Engineer: The target is small ribosomal subunit protein bS16, and the binder is a nanobody.

Target: MVRLRLTRVGKKKQPSYRLVAANSTSPRDGRFIEILGHYNPLTDPPTVVFKEDKILAWLQKGAQPTDAVKQLLVTGGIWQKFTGKEHKWPEPPKQEPAPSPAPEASVPSEAVKEPVETA

Starting design: QVQLVESGGGLVQAGDSLTLSCAASGRTDSIGVMGWFRQHPGKEREFVASINWRDGRTYYADSVKGRFTISRDDVKNMVYLQMNSLKPEDTAVYYCAASFLDHPMRYAEWYPYWGQGTQVTVSS

A model of the two together, with the target as the first chain:
């Protein structure tokens, strides 16, 4: 089984990654079939450079991406091209009916007639 | 495949401290980064803090640096946000977020998994 996975390259304090196709039985540190791209998490925004045609070809053959690779493929739109449909991450949580942080202003200025206070 | 549940929000006064918690379940072994975002009423989510799941490196938005601390409990699969010296402008819904990538992401679109949020209100 072929996996699409990230392998770390770069200096000890400057992680950078290669996206590779590799046999699932291969050790992580060396044996891979093909380099498919590069991911540098330390840039802002992070740098992602993928060889799309090669990645799609491997996916078509049944290669299985790791969770991290799939996330990058979804972010870059490649996963959606492979499946032919949109990909939905969980909906952003709705801001709940927080009582309201702010304002107020005082809509109820009229309802203040607490009757007896002054009568 | 990752579920996140925040807790610890509430109403406090300016100058108070508060600790938010986020419990992660599901494919927690695959998590690379967890972070906190917040959303003020009517505004977009903004980055607050993140922690690299493996090496513990932390990143903070400038507006909270020095006041907030993000940390992780390896045994409980928990992430915490200790918020000190709270100000009224910290009032927001705080969301825990998780990504399988191990990078200091401050862009919400790079986080596939989110909790439902917990309200923090800081009165003056």
């Amino acid at each position: 089984m072929v996996r699409l996975r990230l392998t770390r390259v770069g200096k000890k304090k400057q992680p950078s990654y290669r996206l590779v196709a590799a046999n699932s039985t291969s050790p992580r540190d060396g044996r891979f079939i093909e380099i498919l791209g590069h991911y540098n998490p330390l840039t802002d925004p992070p740098t992602v450079v993928f060889k799309e045609d090669k990645i799609l070809a491997w996916l078509q053959k049944g290669a299985q991406p790791t969770d991290a690779v799939k996330q990058l493929l979804v972010t870059g739109g490649i996963w959606q091209k492979f499946t032919g449909k949109e990909h939905k991450w969980p909906e952003p949580p709705k801001q709940e009916p927080a009582p309201s942080p702010a304002p107020e202003a005082s809509v109820p200025s009229e309802a203040v007639k607490e009757p007896v206070e002054t009568a | 495949q990752v579920q996140l549940v925040e807790s610890g929000g509430g109403l406090v006064q300016a100058g108070d401290s508060l600790t938010l918690s986020c419990a992660a379940s599901g494919r927690t072994d695959s998590i690379g980064v967890m972070g906190w975002f917040r959303q003020h009423p009517g505004k977009e989510r903004e980055f607050v803090a993140s922690i690299n799941w493996r090496d513990g490196r932390t990143y903070y938005a400038d507006s909270v640096k020095g006041r907030f601390t993000i940390s992780r409990d390896d045994v409980k699969n928990m992430v915490y946000l200790q918020m000190n010296s709270l100000k009224p402008e910290d009032t927001a819904v705080y969301y825990c977020a998780a990504s399988f990538l191990d990078h200091p992401m401050r862009y919400a679109e790079w986080y596939p998994y989110w909790g439902q949020g917990t309200q923090v209100t800081v009165s003056s």

How does the starting design sit?

Analyst: Every structure and effect here is predicted, and none comes from a binding measurement. Numbering runs sequentially along each chain and follows no antibody scheme.

The binder leans mostly on CDR3. Its F100, L101 and W110 lie against a helical stretch of the target that includes D67, A68, Q71 and L72. Target Q71 hydrogen-bonds with binder S99 and the backbones of F100 and W110. Binder D102 and Y107 hydrogen-bond to target Y17 and D44 respectively, while P112 and Y113 rest on target W89. From CDR1, R27 forms a salt bridge with target D67, and S30 hydrogen-bonds to it.

Engineer: If we make S99A, L101G and R106G in CDR3, do we lose affinity?

Analyst: Yes, predicted affinity falls sharply, and the mutant has no reliable pose. Alanine lacks the hydroxyl that S99 offers target Q71, and glycine removes the leucine lying against target Y39, A68, Q71 and L72. Binder R106 has no stable contact, so the other losses are likelier causes, though none is isolated. The starting design remains the current lead.

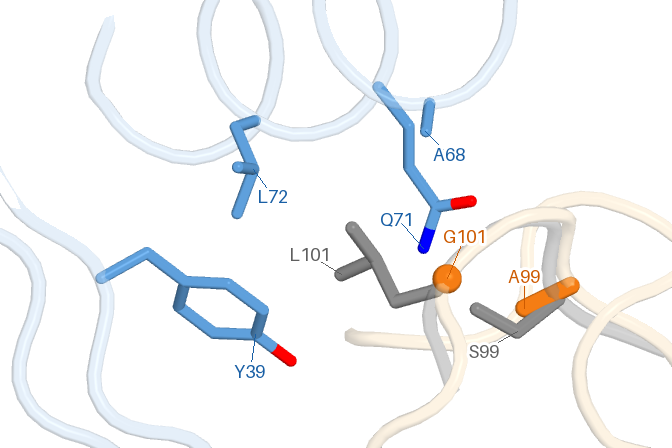
L101G and S99A overlaid on the starting pose, with old side chains gray, new ones orange, and target Y39, A68, Q71 and L72 blue. Each close-up shows one of several predicted models, with close polar atoms joined by dashes; the discussion ignores those that don't recur across predictions.

Engineer: What verdict would you give E109K, W110Y and P112V, also in CDR3?

Analyst: Favourable; predicted binding goes up, and this mutant becomes the current lead. K109 grazes target T75, where glutamate had no lasting contact. Y110 keeps the backbone bond to target Q71 and the packing on P46, trading V48 and L72 for T75. V112 meets target Q71 and W89 as proline did. Binder F100 gains target W89, while Y113 loses it and R27 loses its salt bridge. The smaller ring at 110 may let the loop settle differently, but the mutations share the credit.

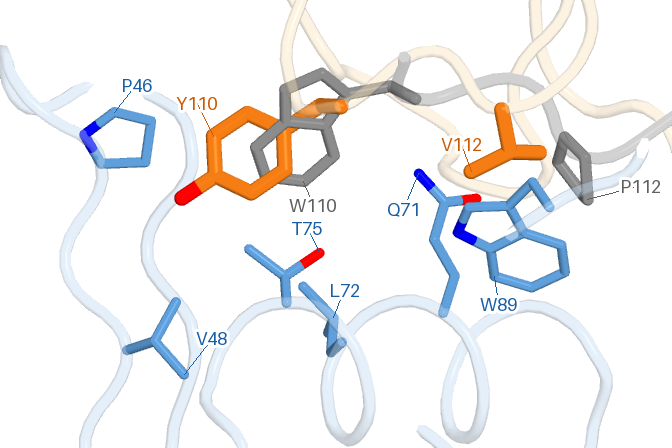
W110Y and P112V among target P46, Q71, T75 and W89.

Engineer: Could R57Q in CDR2, with Y107A and V112M, cost the binder some grip?

Analyst: Yes, the modelled grip loosens greatly, with no dependable placement. Glutamine should ease the repulsion between binder R57 and target R8. However, alanine strips away the tyrosine that reaches target D44 and P46, and methionine may crowd target Q71 and W89. Either could outweigh that relief.

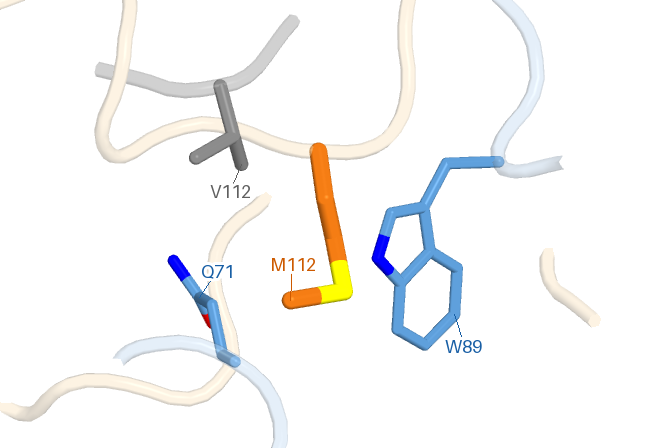
V112M beside target Q71 and W89.

Engineer: If we make L101K alone, do we lose affinity?

Analyst: Yes, computed affinity drops steeply. Leucine nestles against target A68, Q71 and L72, whereas the lysine mutant finds no convincing pose. Burying a charge on this largely nonpolar patch is probably too costly.

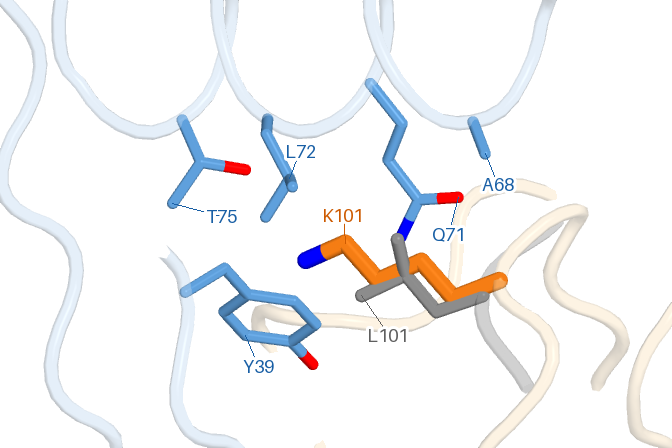
L101K overlaid on the current lead's pose, near target Y39, A68, Q71 and L72.

Engineer: What is your verdict on L101F, Y107E and Y113F?

Analyst: Strongly unfavourable; predicted binding goes down, and the pose is uncertain. A rigid ring at 101 may not fit leucine's space against target A68 and L72. Glutamate at 107 replaces a hydrogen-bond donor with a negative charge near target D44. Position 113, on target P90, loses only a hydroxyl, but the effects can't be separated.

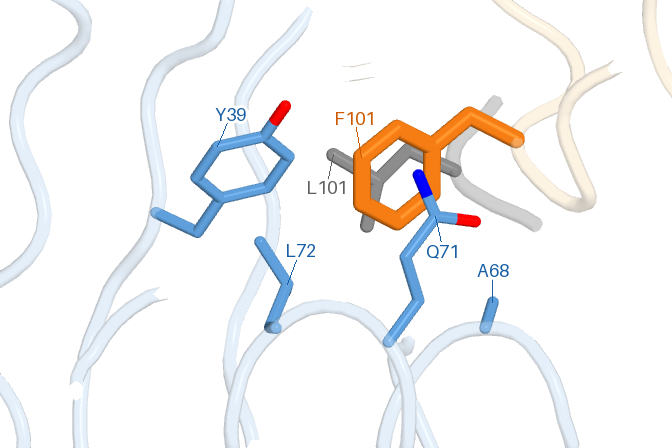
L101F with target Y39, A68, Q71 and L72.

Engineer: Could Y113G cost the binder some of its grip?

Analyst: Yes, the predicted grip loosens. Tyrosine rests on target P90, and glycine holds no lasting contact. The binder shifts: R27 regains target D67 and framework R45 and Y95 meet target P92, but F100 leaves target A68 and W89. A side chain at 113 seems to help keep CDR3 seated.

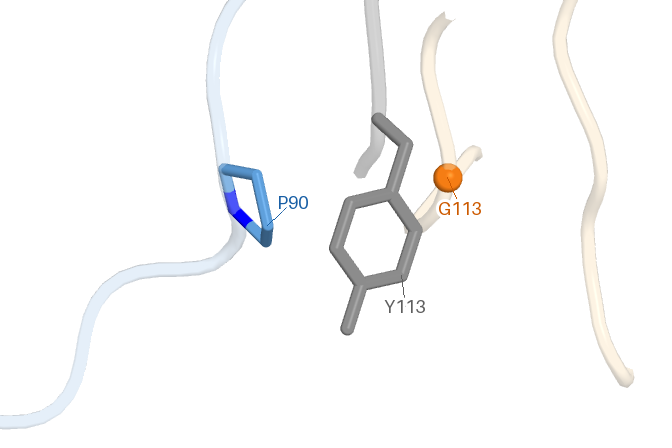
Y113G next to target P90.

Engineer: With R57E, F100I and Y110R, do we lose affinity?

Analyst: Yes, a large loss is predicted, and no clear pose emerges. Glutamate might suit nearby target R8, but the mutant gives up the F100 ring on target D67, A68 and W89 and the Y110 ring on target P46 and T75. Losing that aromatic packing plausibly dominates.

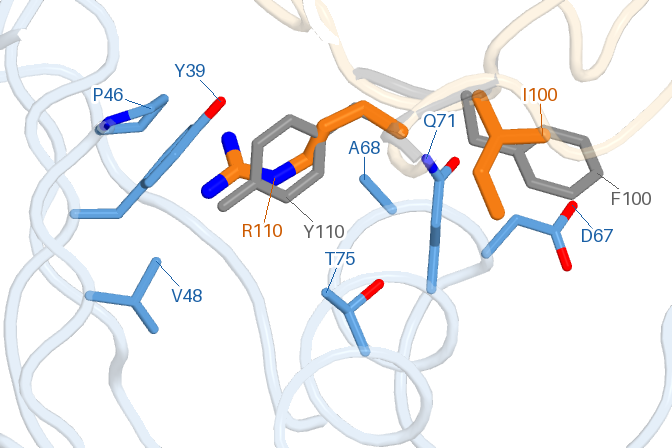
F100I and Y110R overlaid on the current lead's pose, with target P46, D67, A68, Q71 and T75.

Engineer: How would you judge V112L for binding?

Analyst: Very unfavourable; computed binding goes far down. Leucine still touches target Q71 and W89, but the binder moves. Its framework picks up target P92, P93 and Q95, while F100 loses target W89. The site appears to suit compact valine, with one extra carbon enough to displace the loop.

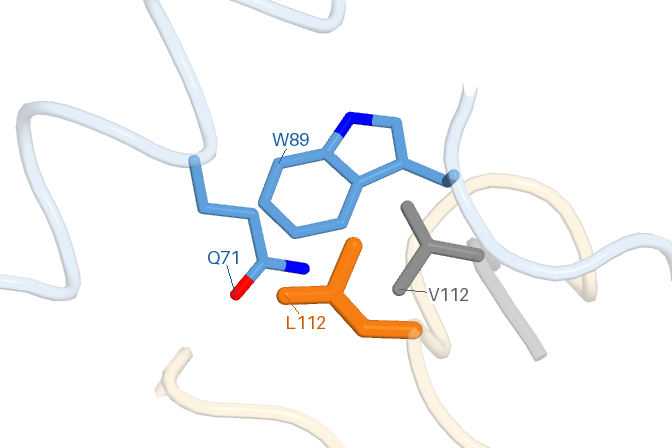
V112L against target Q71 and W89.

Engineer: Could S30Y, S99T and D102N weaken the grip?

Analyst: Yes, the expected grip is far looser, with no trustworthy pose. The original residues hydrogen-bond to target D67, Q71 and Y17 respectively. Their replacements can all form hydrogen bonds too, which suggests that size, branching or charge matters somewhere among them.

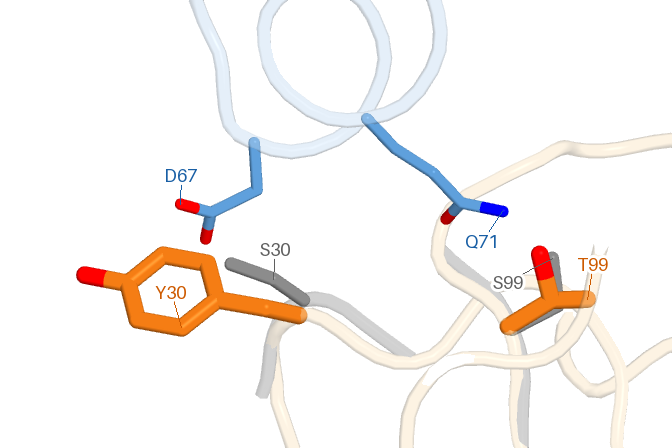
S30Y and S99T overlaid on the current lead's pose, beside target D67 and Q71.

Engineer: If we make L101Y, Y110E and Y111R, does affinity suffer?

Analyst: Yes, predicted affinity falls heavily, and the placement is unresolved. Tyrosine brings bulk and a hydroxyl to leucine's spot on target A68 and L72, while glutamate removes the ring covering target P46 and T75. Binder Y111 only brushes target Q71, so its contacts say little about its part.

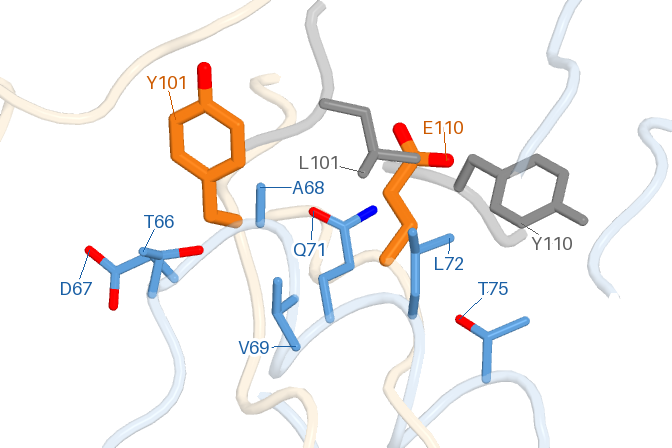
L101Y and Y110E overlaid on the current lead's pose, along target A68, Q71, L72 and T75.

Engineer: What verdict does F100V get on its own?

Analyst: Unfavourable by a wide margin; modelled binding goes down, leaving no settled pose. Phenylalanine spans target D67, A68 and W89. Valine could in principle keep the backbone bond to target Q71, but is probably too short to bridge that surface.

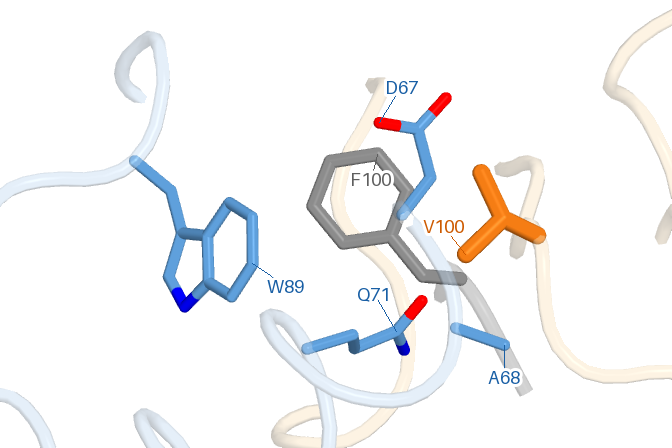
F100V amid target D67, A68, Q71 and W89.

Engineer: Could L101M, H103I and V112K cost us grip?

Analyst: Yes, the computed grip loosens severely, and the mutant can't be placed reliably. Methionine is more flexible than the leucine on target A68 and L72. Isoleucine replaces a flat ring lying on target P15, Y17 and P41, and lysine brings length and charge beside target W89. Any of these could contribute.

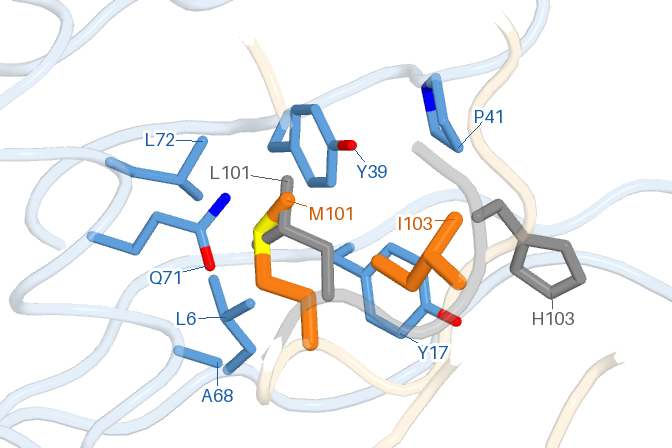
L101M and H103I overlaid on the current lead's pose, with target Y17, P41, A68 and L72.

Engineer: Do we lose affinity with D102S, H103L and V112K?

Analyst: Yes, predicted affinity plunges, again without a credible pose. Serine may not reach target Y17 as D102 does, and leucine removes the ring at 103. V112K recurs, and the V112L result makes its length a suspect, though it never appears alone.

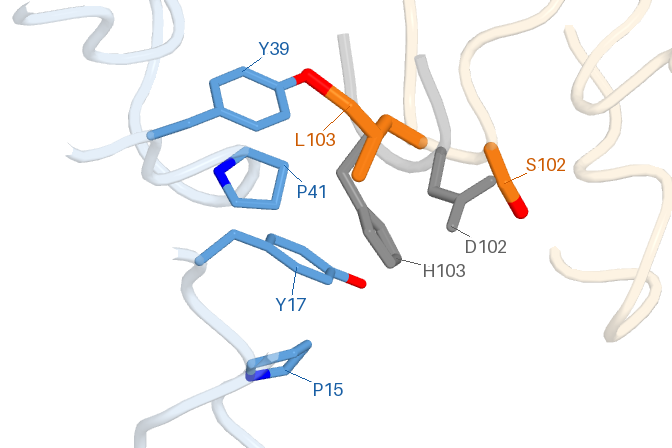
H103L and D102S near target P15, Y17, Y39 and P41.

Engineer: What verdict would you give F100L, Y110W and V112P?

Analyst: Heavily unfavourable; expected binding goes down. Positions 110 and 112 return to their starting residues and keep their current partners. L100 retains target D67 and the backbone bond to Q71, but misses A68 and W89. The pose shifts, and binder R27 regains its salt bridge. Reduced packing at 100 is a plausible cause, though the reversions may also count.

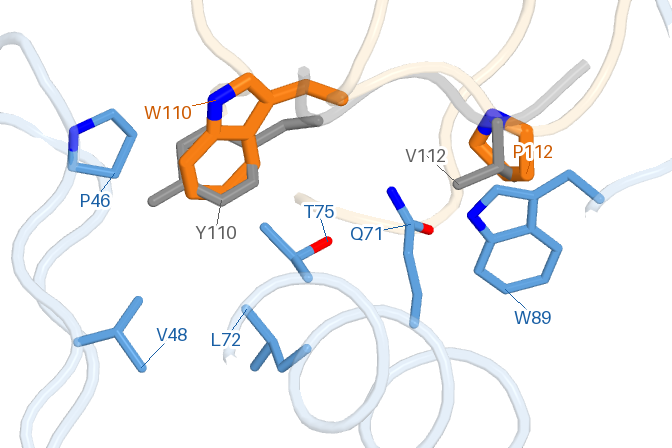
Y110W and V112P with target P46, Q71, T75 and W89.

Engineer: Could Y113L cost the binder some grip?

Analyst: No, the predicted grip tightens, and this mutant is now the current lead. Leucine sits on target P90 just as tyrosine did, so the contacts don't explain the gain. Taken with Y113G, it suggests that this position benefits from nonpolar bulk but needs no ring.

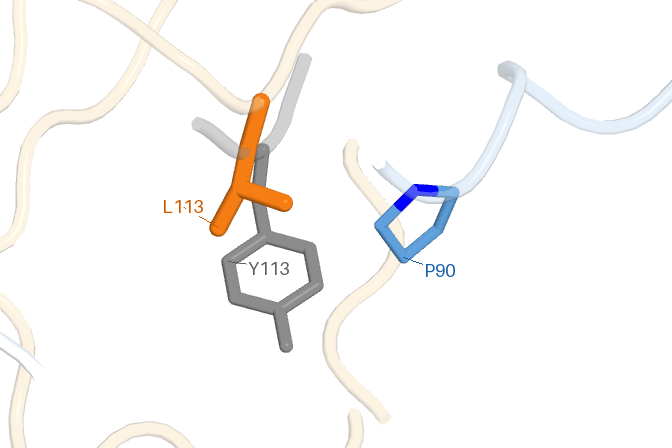
Y113L beside target P90.

Engineer: If we make S30L, F100M and L101V, do we lose affinity?

Analyst: Yes, modelled affinity falls a long way. L30 touches target D67 without serine's hydrogen bond, M100 loses target A68, and V101 loses target Q71. The binder shifts, gaining a backbone bond to target Y39 and packing on P92, but leaving P90 and Q95. The central fit seems poorer even though 100 and 101 stay hydrophobic.

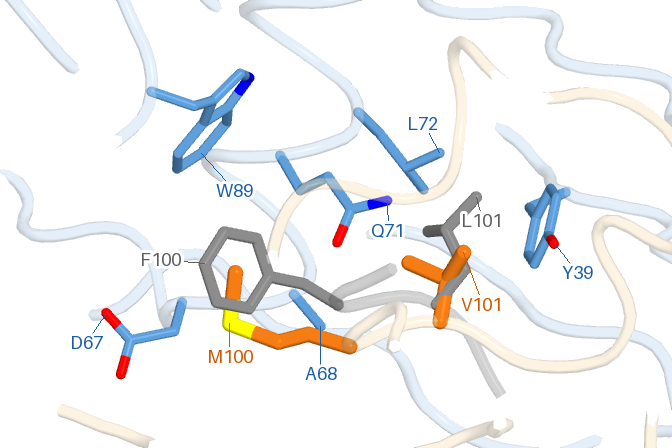
F100M and L101V among target Y39, D67, A68, Q71, L72 and W89.

Engineer: And your verdict on R27Y and V33A in CDR1, with H103Y?

Analyst: Favourable; predicted binding goes up, making this the current lead. In the previous lead, H103 touches target P15 and P41. Y103 also covers Y17, and neighbouring binder D102 gains a backbone hydrogen bond to target Y39. Y27 gives up arginine's faint contact with target D67, and position 33 has no steady partner before or after. The larger ring, well suited to proline and tyrosine surfaces, is a plausible contributor, but no mutant isolates it.

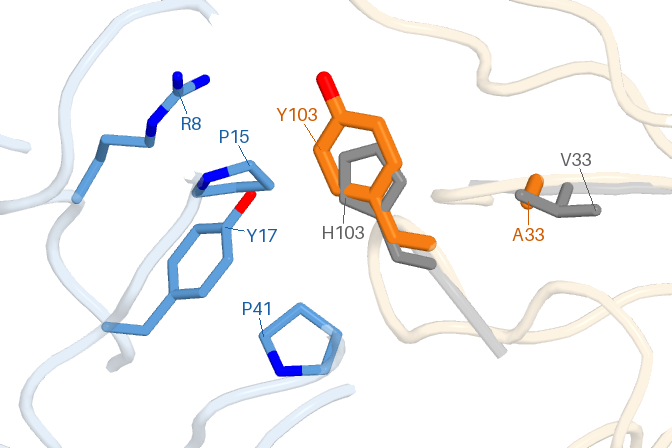
H103Y and V33A with target R8, P15, Y17 and P41.

Engineer: Which design comes out best overall?

Analyst: That one, carrying R27Y, V33A, H103Y, E109K, W110Y, P112V and Y113L. It is predicted to bind far better than the start, with a confidently modelled interface.

Final design: QVQLVESGGGLVQAGDSLTLSCAASGYTDSIGAMGWFRQHPGKEREFVASINWRDGRTYYADSVKGRFTISRDDVKNMVYLQMNSLKPEDTAVYYCAASFLDYPMRYAKYYVLWGQGTQVTVSS

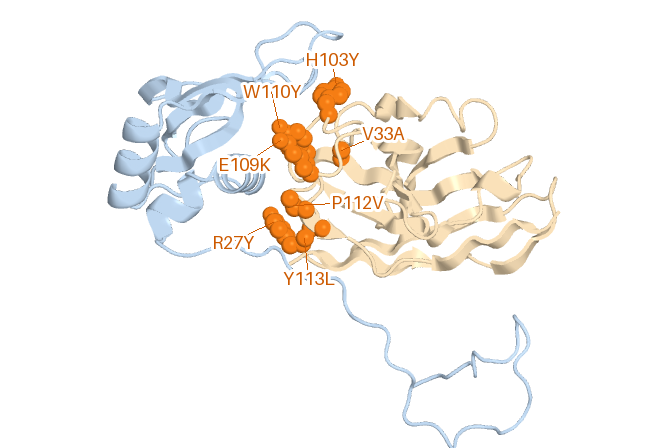
The whole final complex, with the target pale blue, the binder pale orange and side chains that differ from the start as orange spheres.

Engineer: So what does this target want from a binder?

Analyst: The predictions favour a closely fitted CDR3 around target Q71, which hydrogen-bonds with binder S99 and the backbones at 100 and 110. Single mutations give the clearest preferences: phenylalanine at 100 to span the target helix and W89, leucine at 101 against target A68 and L72, compact valine at 112, and leucine at 113 on target P90.

Combined mutations support, less firmly, tyrosines at 103 and 110 on the target's prolines, and keeping binder S30, D102 and Y107 for their hydrogen bonds to target D67, Y17 and D44.

The predictions argue against shrinking 100, putting a positive charge at 101, lengthening 112 or removing the side chain at 113. Extra framework contacts are also a poor guide, since here they accompany shifted poses with less packing around F100 and weaker predicted binding.